Shaping a nanobody against a DUF5615 protein

The starting design is a 116-residue nanobody set against a DUF5615 domain-containing protein from Actinomycetota, possibly one domain of a longer chain. Every structure and outcome here is computed, not measured.

Target: MRLLLDANLSPRGVAVKLRASGHDVLALAEAPALEGLSDPQVLELATAEERVLVTRNSRDFAPLAREWAEAQRPHAGLILIWTLDHSRFAEIVVGIERYLERWPSQKQWRGLTVAF

Starting nanobody: EVQLVESGGGQVETGGSLRLSCQASGSISGILFMAWFRQRPGKEREFVATIFLKANFETYGSSVKGRFTISRDNAKSTVYLQMNSLKPEDTAVYYCYALKGGTPSWGQGTQVTVSS

Here is the predicted structure of the unmutated complex.
């Protein structure tokens, strides 16, 4: 699965584990030139790259996803993490992988928003 | 592999303008973004500007915002940095950068010198 991890997710704790499971992961925290992207820009980047976006900034991305849905503008998939702080690496990885197992095709994620 | 060739550096007076070019060649399909970094004398390399090739937007470092403009010419596989209102503190070696598949590529750099 092609993923984009927002900067609030640990590359060492989360991205490495997802890559070990065979996912193609772009982690914003690993790319210095991606500093300072706004939340709309992060969603636009993930959508243009056909990557499922994963973020712990659910409070800001949930209304943004609603705006896109109301405008009939599908994103490439969005996983919102509400209840886990950034250090809960194993639980974050398990939660992500449960959704990816439920929808194993990239196309299934078009316009799909899920949370845990 | 991506090869990057910078040009357009030189000497200019304070308040002047220069336009840097970076031509990309090789396996350029799938480049996520191209960027400019600079290294001022005695300083670490710092971010200047980024242009995303699929997600149609640009970002800038705070010290150059409003003075510098990054743009592209897809037909020439070239990214530009238009530098206006140049100051002595803009004196640096300017590096072109591309990210593809998590792998960075750097140009060899072009010197910009802004005199009083």
């Amino acid at each position: 699965m092609r993923l984009l991890l927002d900067a609030n997710l640990s590359p060492r704790g989360v991205a490495v584990k997802l890559r070990a499971s065979g996912h193609d992961v772009l982690a914003l925290a690993e790319a210095p030139a991606l500093e300072g992207l706004s939340d709309p820009q992060v969603l636009e980047l993930a959508t243009a790259e056909e990557r499922v976006l994963v973020t712990r900034n659910s409070r800001d991305f949930a209304p943004l996803a609603r705006e896109w849905a109301e405008a009939q503008r599908p994103h490439a998939g969005l996983i919102l993490i509400w209840t886990l702080d950034h250090s809960r690496f194993a639980e974050i990885v398990v939660g992500i992988e449960r959704y990816l197992e439920r929808w194993p095709s990239q196309k299934q994620w078009r316009g799909l928003t899920v949370a845990f | 592999e991506v090869q990057l060739v910078e040009s357009g550096g030189g000497q200019v007076e304070t308040g002047g303008s220069l336009r840097l070019s970076c031509q990309a060649s090789g396996s350029i399909s799938g480049i996520l973004f191209m960027a400019w970094f600079r290294q001022r004398p005695g300083k670490e390399r710092e971010f200047v500007a980024t242009i995303f090739l699929k997600a149609n937007f640009e970002t800038y470092g705070s010290s150059v915002k409003g003075r510098f403009t990054i743009s592209r010419d897809n037909a020439k596989s070239t990214v530009y940095l238009q530098m206006n209102s140049l100051k002595p503190e803009d004196t640096a070696v300017y590096y072109c950068y591309a990210l593809k598949g998590g792998t960075p590529s750097w140009g060899q750099g072009t010197q910009v010198t802004v005199s009083s």

Numbering runs sequentially along each chain, not by an antibody scheme. The nanobody's F33, F37 and F47 gather around target A33, whose backbone hydrogen-bonds to binder T50. In CDR2, F52, A55 and F57 cover a patch centred on target L37 and L45, while L32 in CDR1 reaches target L26 and E49. Each trial makes substitutions in the binder, starting from the best design so far.

What do L32→I, F33→V and K54→R do together? L32 lies against target L26 and E49, F33 against target A33 and L34, and CDR2's K54 only grazes target A48 and E49. Prediction: affinity increases greatly, and all three are carried forward. I32 keeps target E49, V33 keeps target L34, and R54 forms a salt bridge with target E49. Binder Y97 and L99 now reach target A33 and L34, respectively. Trimming the phenylalanine may let CDR3 settle closer, though no substitution can take sole credit.

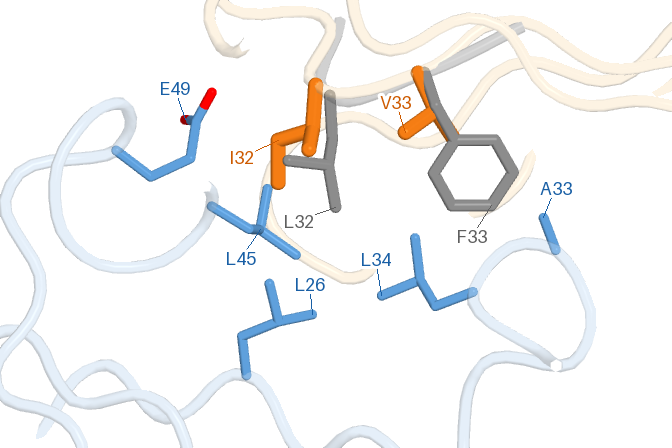
L32→I and F33→V near target L26, A33, L34 and E49, with old side chains gray, new ones orange and target residues blue. The close-ups each come from a single predicted structure, whose polar contacts are dashed; the discussion ignores those that don't recur across predictions.

How about F57→I, T59→V and G101→R? F57 rests on target L37 and Q41, T59 skims the same pair, and CDR3's G101 has no lasting contact. Prediction: the modelled interaction is about the same, so the best design so far stays. I57 meets target Q41 and L45, V59 meets target G36 and L37, and R101 finds no partner. The new packing may be offset by binder I32 and R54 losing target E49.

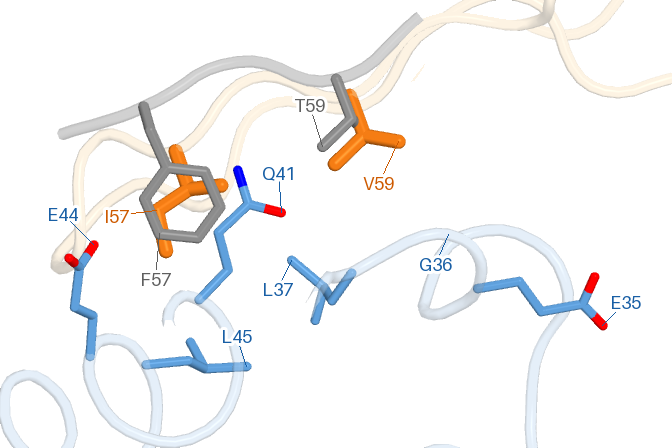
F57→I and T59→V beside target G36, L37, Q41 and L45.

What happens with I32→T alone, where the isoleucine leans on target E49? Prediction: it ranks lower and is dropped. T32 keeps that contact and adds a hydrogen bond to it. An exposed glutamate is already well served by water, so the bond may not repay the lost hydrophobic bulk.

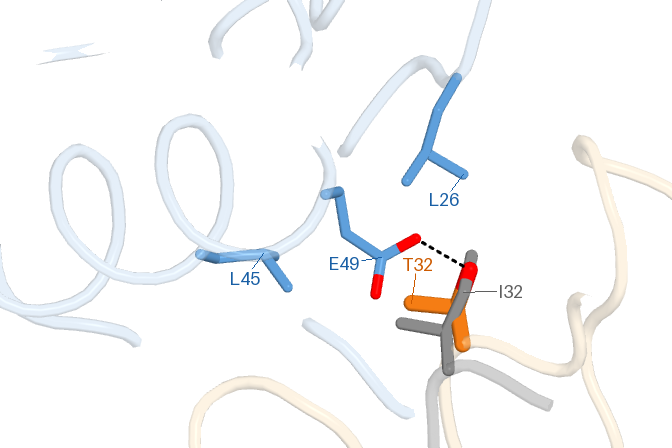
I32→T with target L26, L45 and E49.

What of I32→R, R54→Y and G102→V? I32 touches target E49, R54 pairs with its charge, and CDR3's G102 brushes target L26. Prediction: affinity decreases sharply. R32 takes over the salt bridge but sits near the positive target R2. Y54 hardly reaches target A48, and while V102 contacts target L26, binder L99 loses target L34. Charge repulsion may contribute.

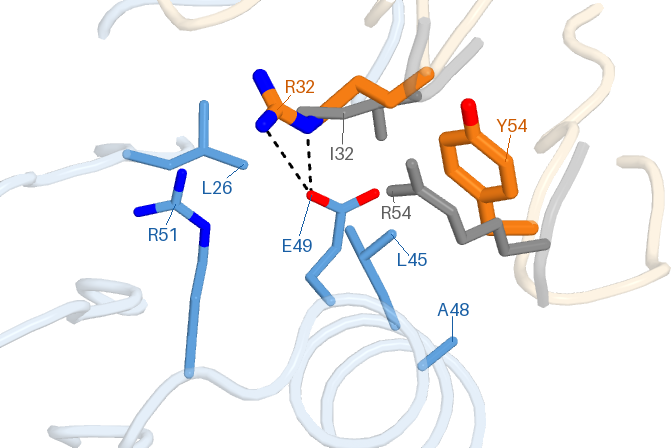
I32→R and R54→Y near target L26, A48 and E49.

How does CDR2 respond to T50→N, F52→Y and R54→Y? T50 bonds to the backbone of target A33, F52 sits among target L34, L37 and L45, and R54 pairs with target E49. Prediction: the set is severely damaging. No reliable pose emerges, so contacts cannot explain it, though a hydroxyl among leucines could be costly.

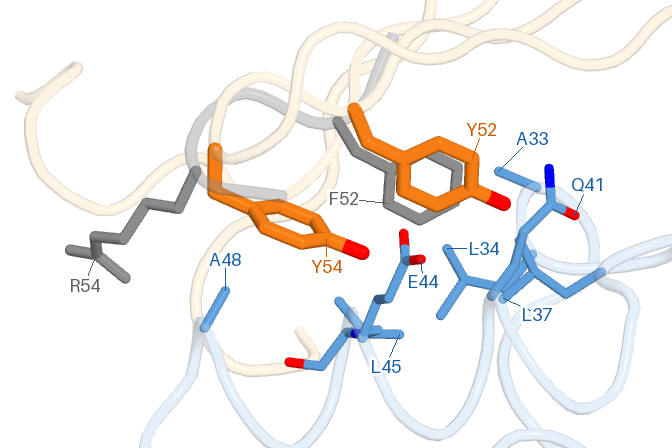
F52→Y and R54→Y with target L34, L37, L45 and A48.

What follows from G30→S, V33→L and L99→Y? G30 in CDR1 has no steady partner, while V33 and L99 both touch target L34. Prediction: the modelled interaction gets stronger, and this becomes the best design so far. S30 stays free and L33 keeps target L34. Y99 lies against target L26 and E30 and hydrogen-bonds to target R19, E30 and the backbone of A27. The pose shifts, taking binder F52 from target L37 toward L26 and E49, and binder R54 from its target E49 salt bridge toward target R2 and E50. Tyrosine's mix of ring and hydroxyl plausibly drives the gain, but it is not tested alone.

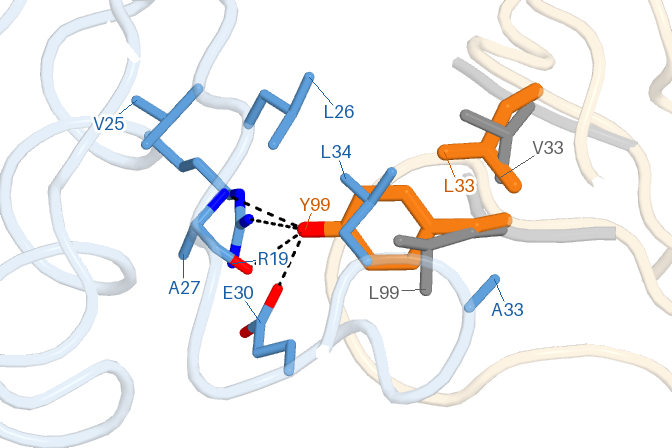
L99→Y and V33→L near target R19, L26, A27, E30 and L34, with the old binder laid onto the new pose.

Where do T50→I, F57→L and Y97→F lead? T50 bonds to the backbone of target A33, F57 now covers target E44 and L45, and Y97 covers target P32 and A33. Prediction: the variant ranks far lower. I50 cannot make the hydrogen bond, L57 only skims target L45, and F97 keeps just target P32. Each loosens a contact, so the cost may be shared.

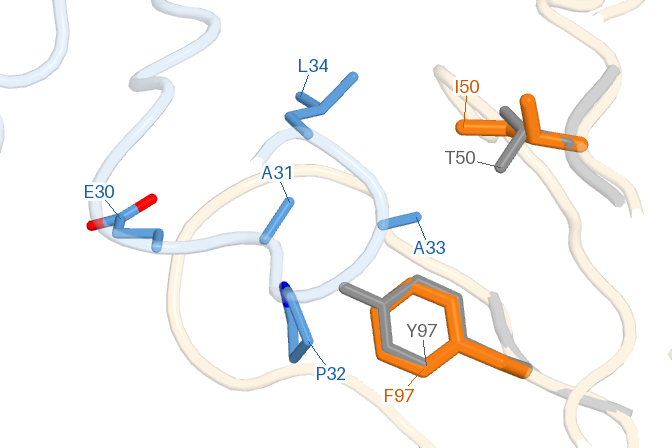
Y97→F and T50→I around target P32, A33 and L34.

And R54→K, Y97→L and Y99→W? R54 forms a salt bridge with target E50 close to target R2, Y97 lies on target P32 and A33, and Y99 bonds to target R19, A27 and E30. Prediction: the set is tolerated, with no real change, and is not kept. In a shifted pose, K54 touches target E49 and L97 holds target P32. W99 spreads over target L26, E30, A31 and P32, perhaps making up in surface for the lost hydrogen bonds.

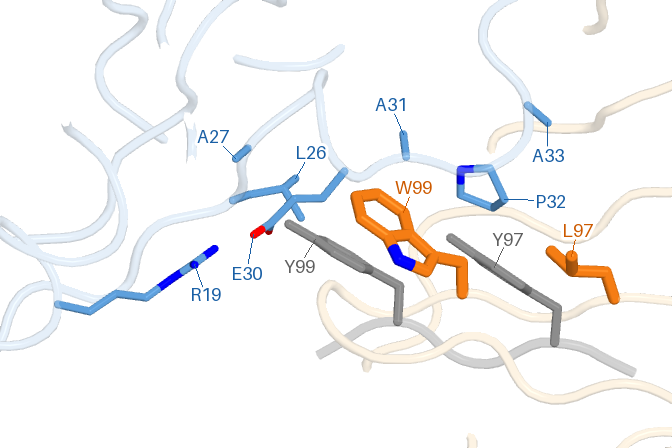
Y99→W and Y97→L with target L26, E30, A31 and P32.

What does F57→H do by itself, replacing the ring on target E44 and L45? Prediction: it diminishes binding. H57 makes no lasting contact, binder F52 loses target L26, and binder Y97 loses target A33. A smaller, more polar ring seems a poor cover for the target leucine.

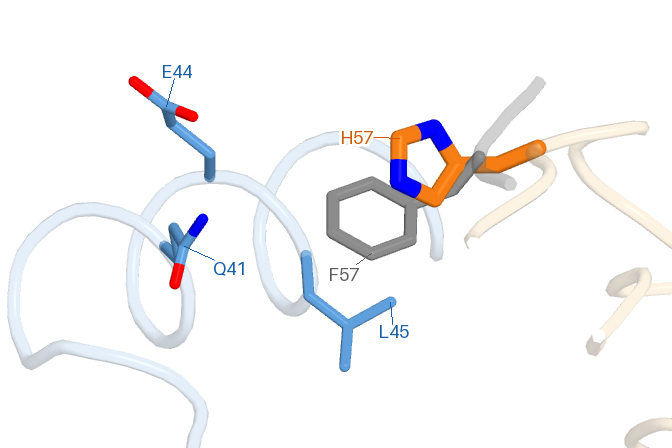
F57→H beside target Q41, E44 and L45.

How do L33→D, R54→S and Y97→R fare? L33 contacts target L34, R54 pairs with target E50, and Y97 rests on target P32 and A33. Prediction: affinity falls steeply. The complex cannot be placed with confidence, but putting charges against a nonpolar target loop is a plausible cause.

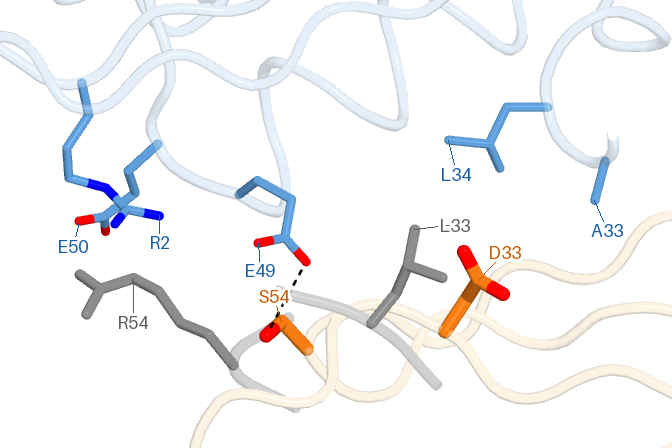
R54→S and L33→D near target R2, L34, E49 and E50.

What about T50→D, R54→Q and Y97→R? The old residues hold the backbone of target A33, the charge of target E50, and target P32 and A33, respectively. Prediction: the modelled interaction gets much weaker. Again there is no trustworthy pose. Charges crowded around target A33 would probably be hard to bury.

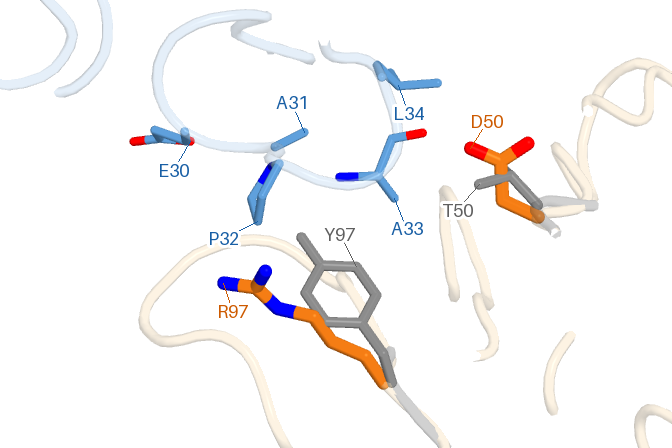
Y97→R and T50→D near target P32, A33 and L34, with the variant laid onto the earlier design's pose.

What comes of R54→K, A55→S and Y99→L? R54 pairs with target E50, A55 touches target A48 and bonds through its backbone to target E49, and Y99 bonds to target R19, A27 and E30. Prediction: affinity decreases. K54 preserves the salt bridge and S55 adds a hydrogen bond to target E49. L99, however, only grazes target L26 and A31, and binder G102 loses its backbone bond to target E30, so the loss probably lies in CDR3.

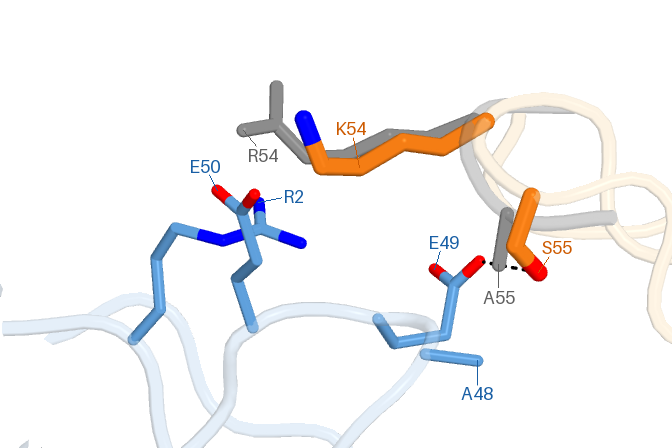
R54→K and A55→S with target R2, A48, E49 and E50.

What is the effect of F52→S, Y97→R and G102→Y? F52 spans target L26, L34, L45 and E49, Y97 covers target P32 and A33, and G102's backbone bonds to target E30. Prediction: the design ranks much lower. With no dependable pose the cause is uncertain, although serine would leave the target's leucines largely uncovered.

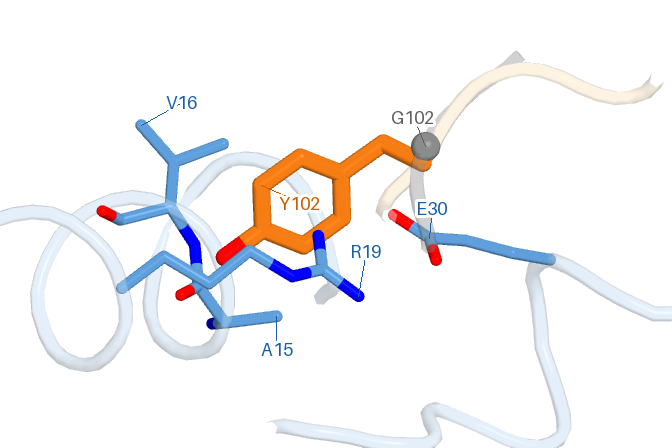
G102→Y near target R19 and E30, with the variant laid onto the earlier design's pose.

How does the interface take F52→L, A55→P and Y99→W? F52 spans the target's leucine patch, A55's backbone bonds to target E49, and Y99 bonds to target R19, A27 and E30. Prediction: binding is greatly diminished. L52 reaches target L34, L37 and L45 but not L26 or E49. P55 has no backbone NH to donate, W99 makes no hydrogen bonds, and binder R54 loses its salt bridge. Since W99 appeared in a tolerated set, the CDR2 substitutions are the likelier cause.

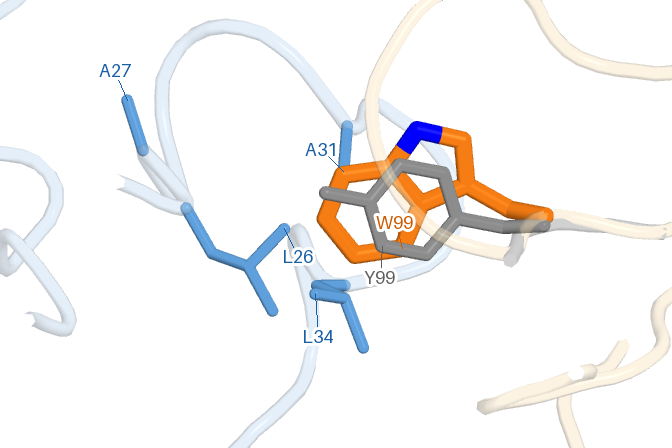
Y99→W with target L26, A31 and L34, the old binder laid onto the new pose.

What do A35→P, R54→H and Y97→I bring? A35, at the end of CDR1, just brushes target A33, R54 pairs with target E50, and Y97 sits on target P32 and A33. Prediction: the combination is highly damaging. P35 presses on target A33 and H54 hydrogen-bonds to target E49, but I97 has no steady contact and binder T50 loses its bond to target A33. The grip on that loop appears disturbed.

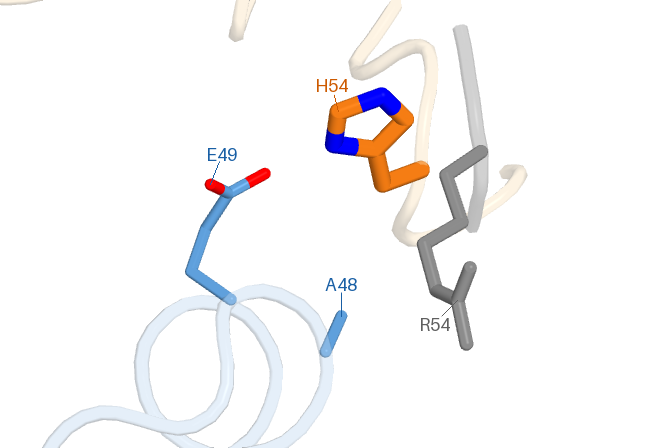
R54→H beside target A48 and E49, with the old binder laid onto the new pose.

What does A35→P do on its own, at that faint contact with target A33? Prediction: affinity drops a long way. P35 gains the contact, but the pose shifts, T50's hydrogen bond goes again, and binder I32 and F52 leave target L26. Proline may distort the strand or crowd the target loop, which could explain much of the previous result.

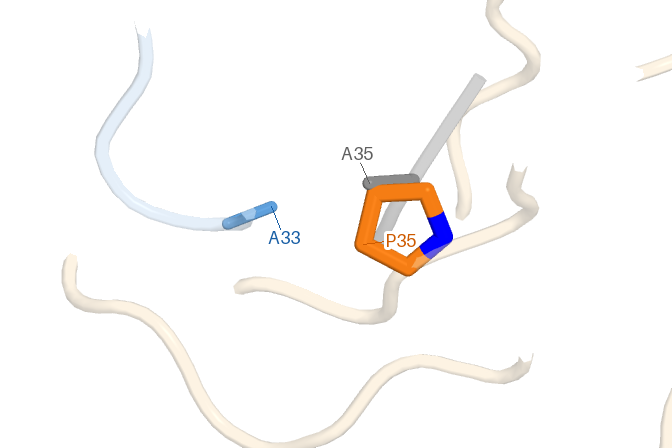
A35→P next to target A33.

And Y97→R alone, in place of the ring on target P32 and A33? Prediction: the modelled interaction is far weaker. R97 scarcely reaches target P32, the pose moves, and binder F52 loses target L26 and E49. A flexible, charged side chain seems ill suited to this nonpolar spot, and it may account for much of the loss in the earlier sets containing it.

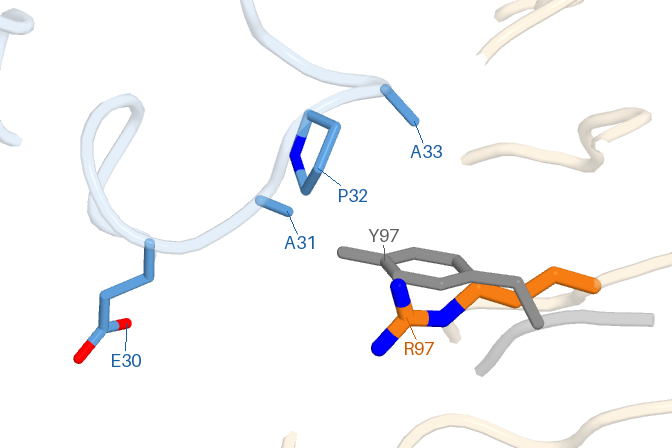
Y97→R with target E30, P32 and A33.

What happens with P104→N, at a CDR3 position with no steady target contact? Prediction: it is advantageous, and the substitution is kept. N104 hydrogen-bonds to the backbone of target E30, a residue that binder Y99 and G102 already hold. The added bond probably helps secure CDR3, and removing the proline may also let the loop adjust.

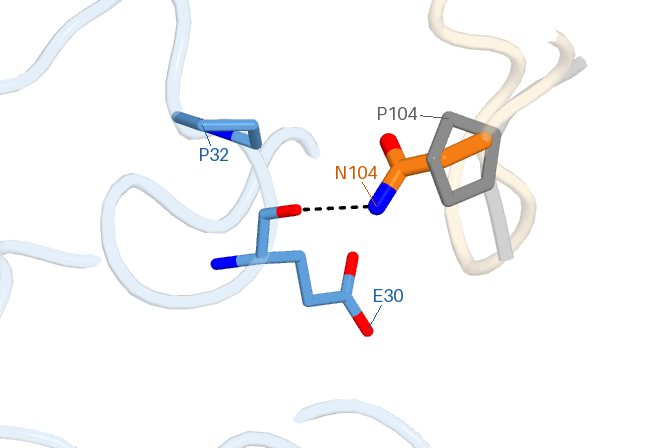
P104→N near target E30 and P32.

That design is the best overall. It carries G30→S, L32→I, F33→L, K54→R, L99→Y and P104→N, has a confidently modelled interface, and ranks far higher than the start in predicted binding.

Final nanobody: EVQLVESGGGQVETGGSLRLSCQASGSISSIILMAWFRQRPGKEREFVATIFLRANFETYGSSVKGRFTISRDNAKSTVYLQMNSLKPEDTAVYYCYAYKGGTNSWGQGTQVTVSS

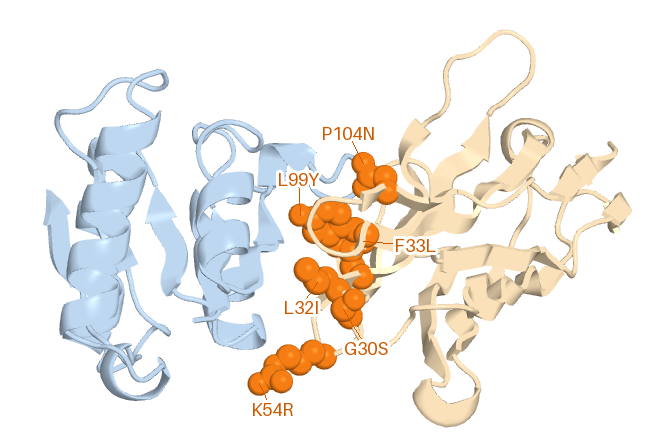
The final complex, with the target pale blue, the binder pale orange and side chains that differ from the start as orange spheres.

For this target, the predictions favor a snug, uncharged pocket around its P32, A33 and L34, built from binder L33, F37, F47 and Y97, with T50 bonding to the target backbone. They favor hydrophobic cover for target L26 and L45, supplied by binder I32, F52 and F57. At the polar edges, they favor a large aromatic at binder 99, with tyrosine able to bond to target R19, A27 and E30, and asparagine at 104 for the backbone of target E30. A positive side chain at binder 54 and a free backbone NH at 55 appear to suit target E50 and E49, though neither is tested alone.

The clearest things to avoid, by these predictions, are proline at binder 35, arginine at 97, threonine at 32 and histidine at 57. Replacing binder T50 or F52 also looks risky, but that evidence comes only from combined substitutions.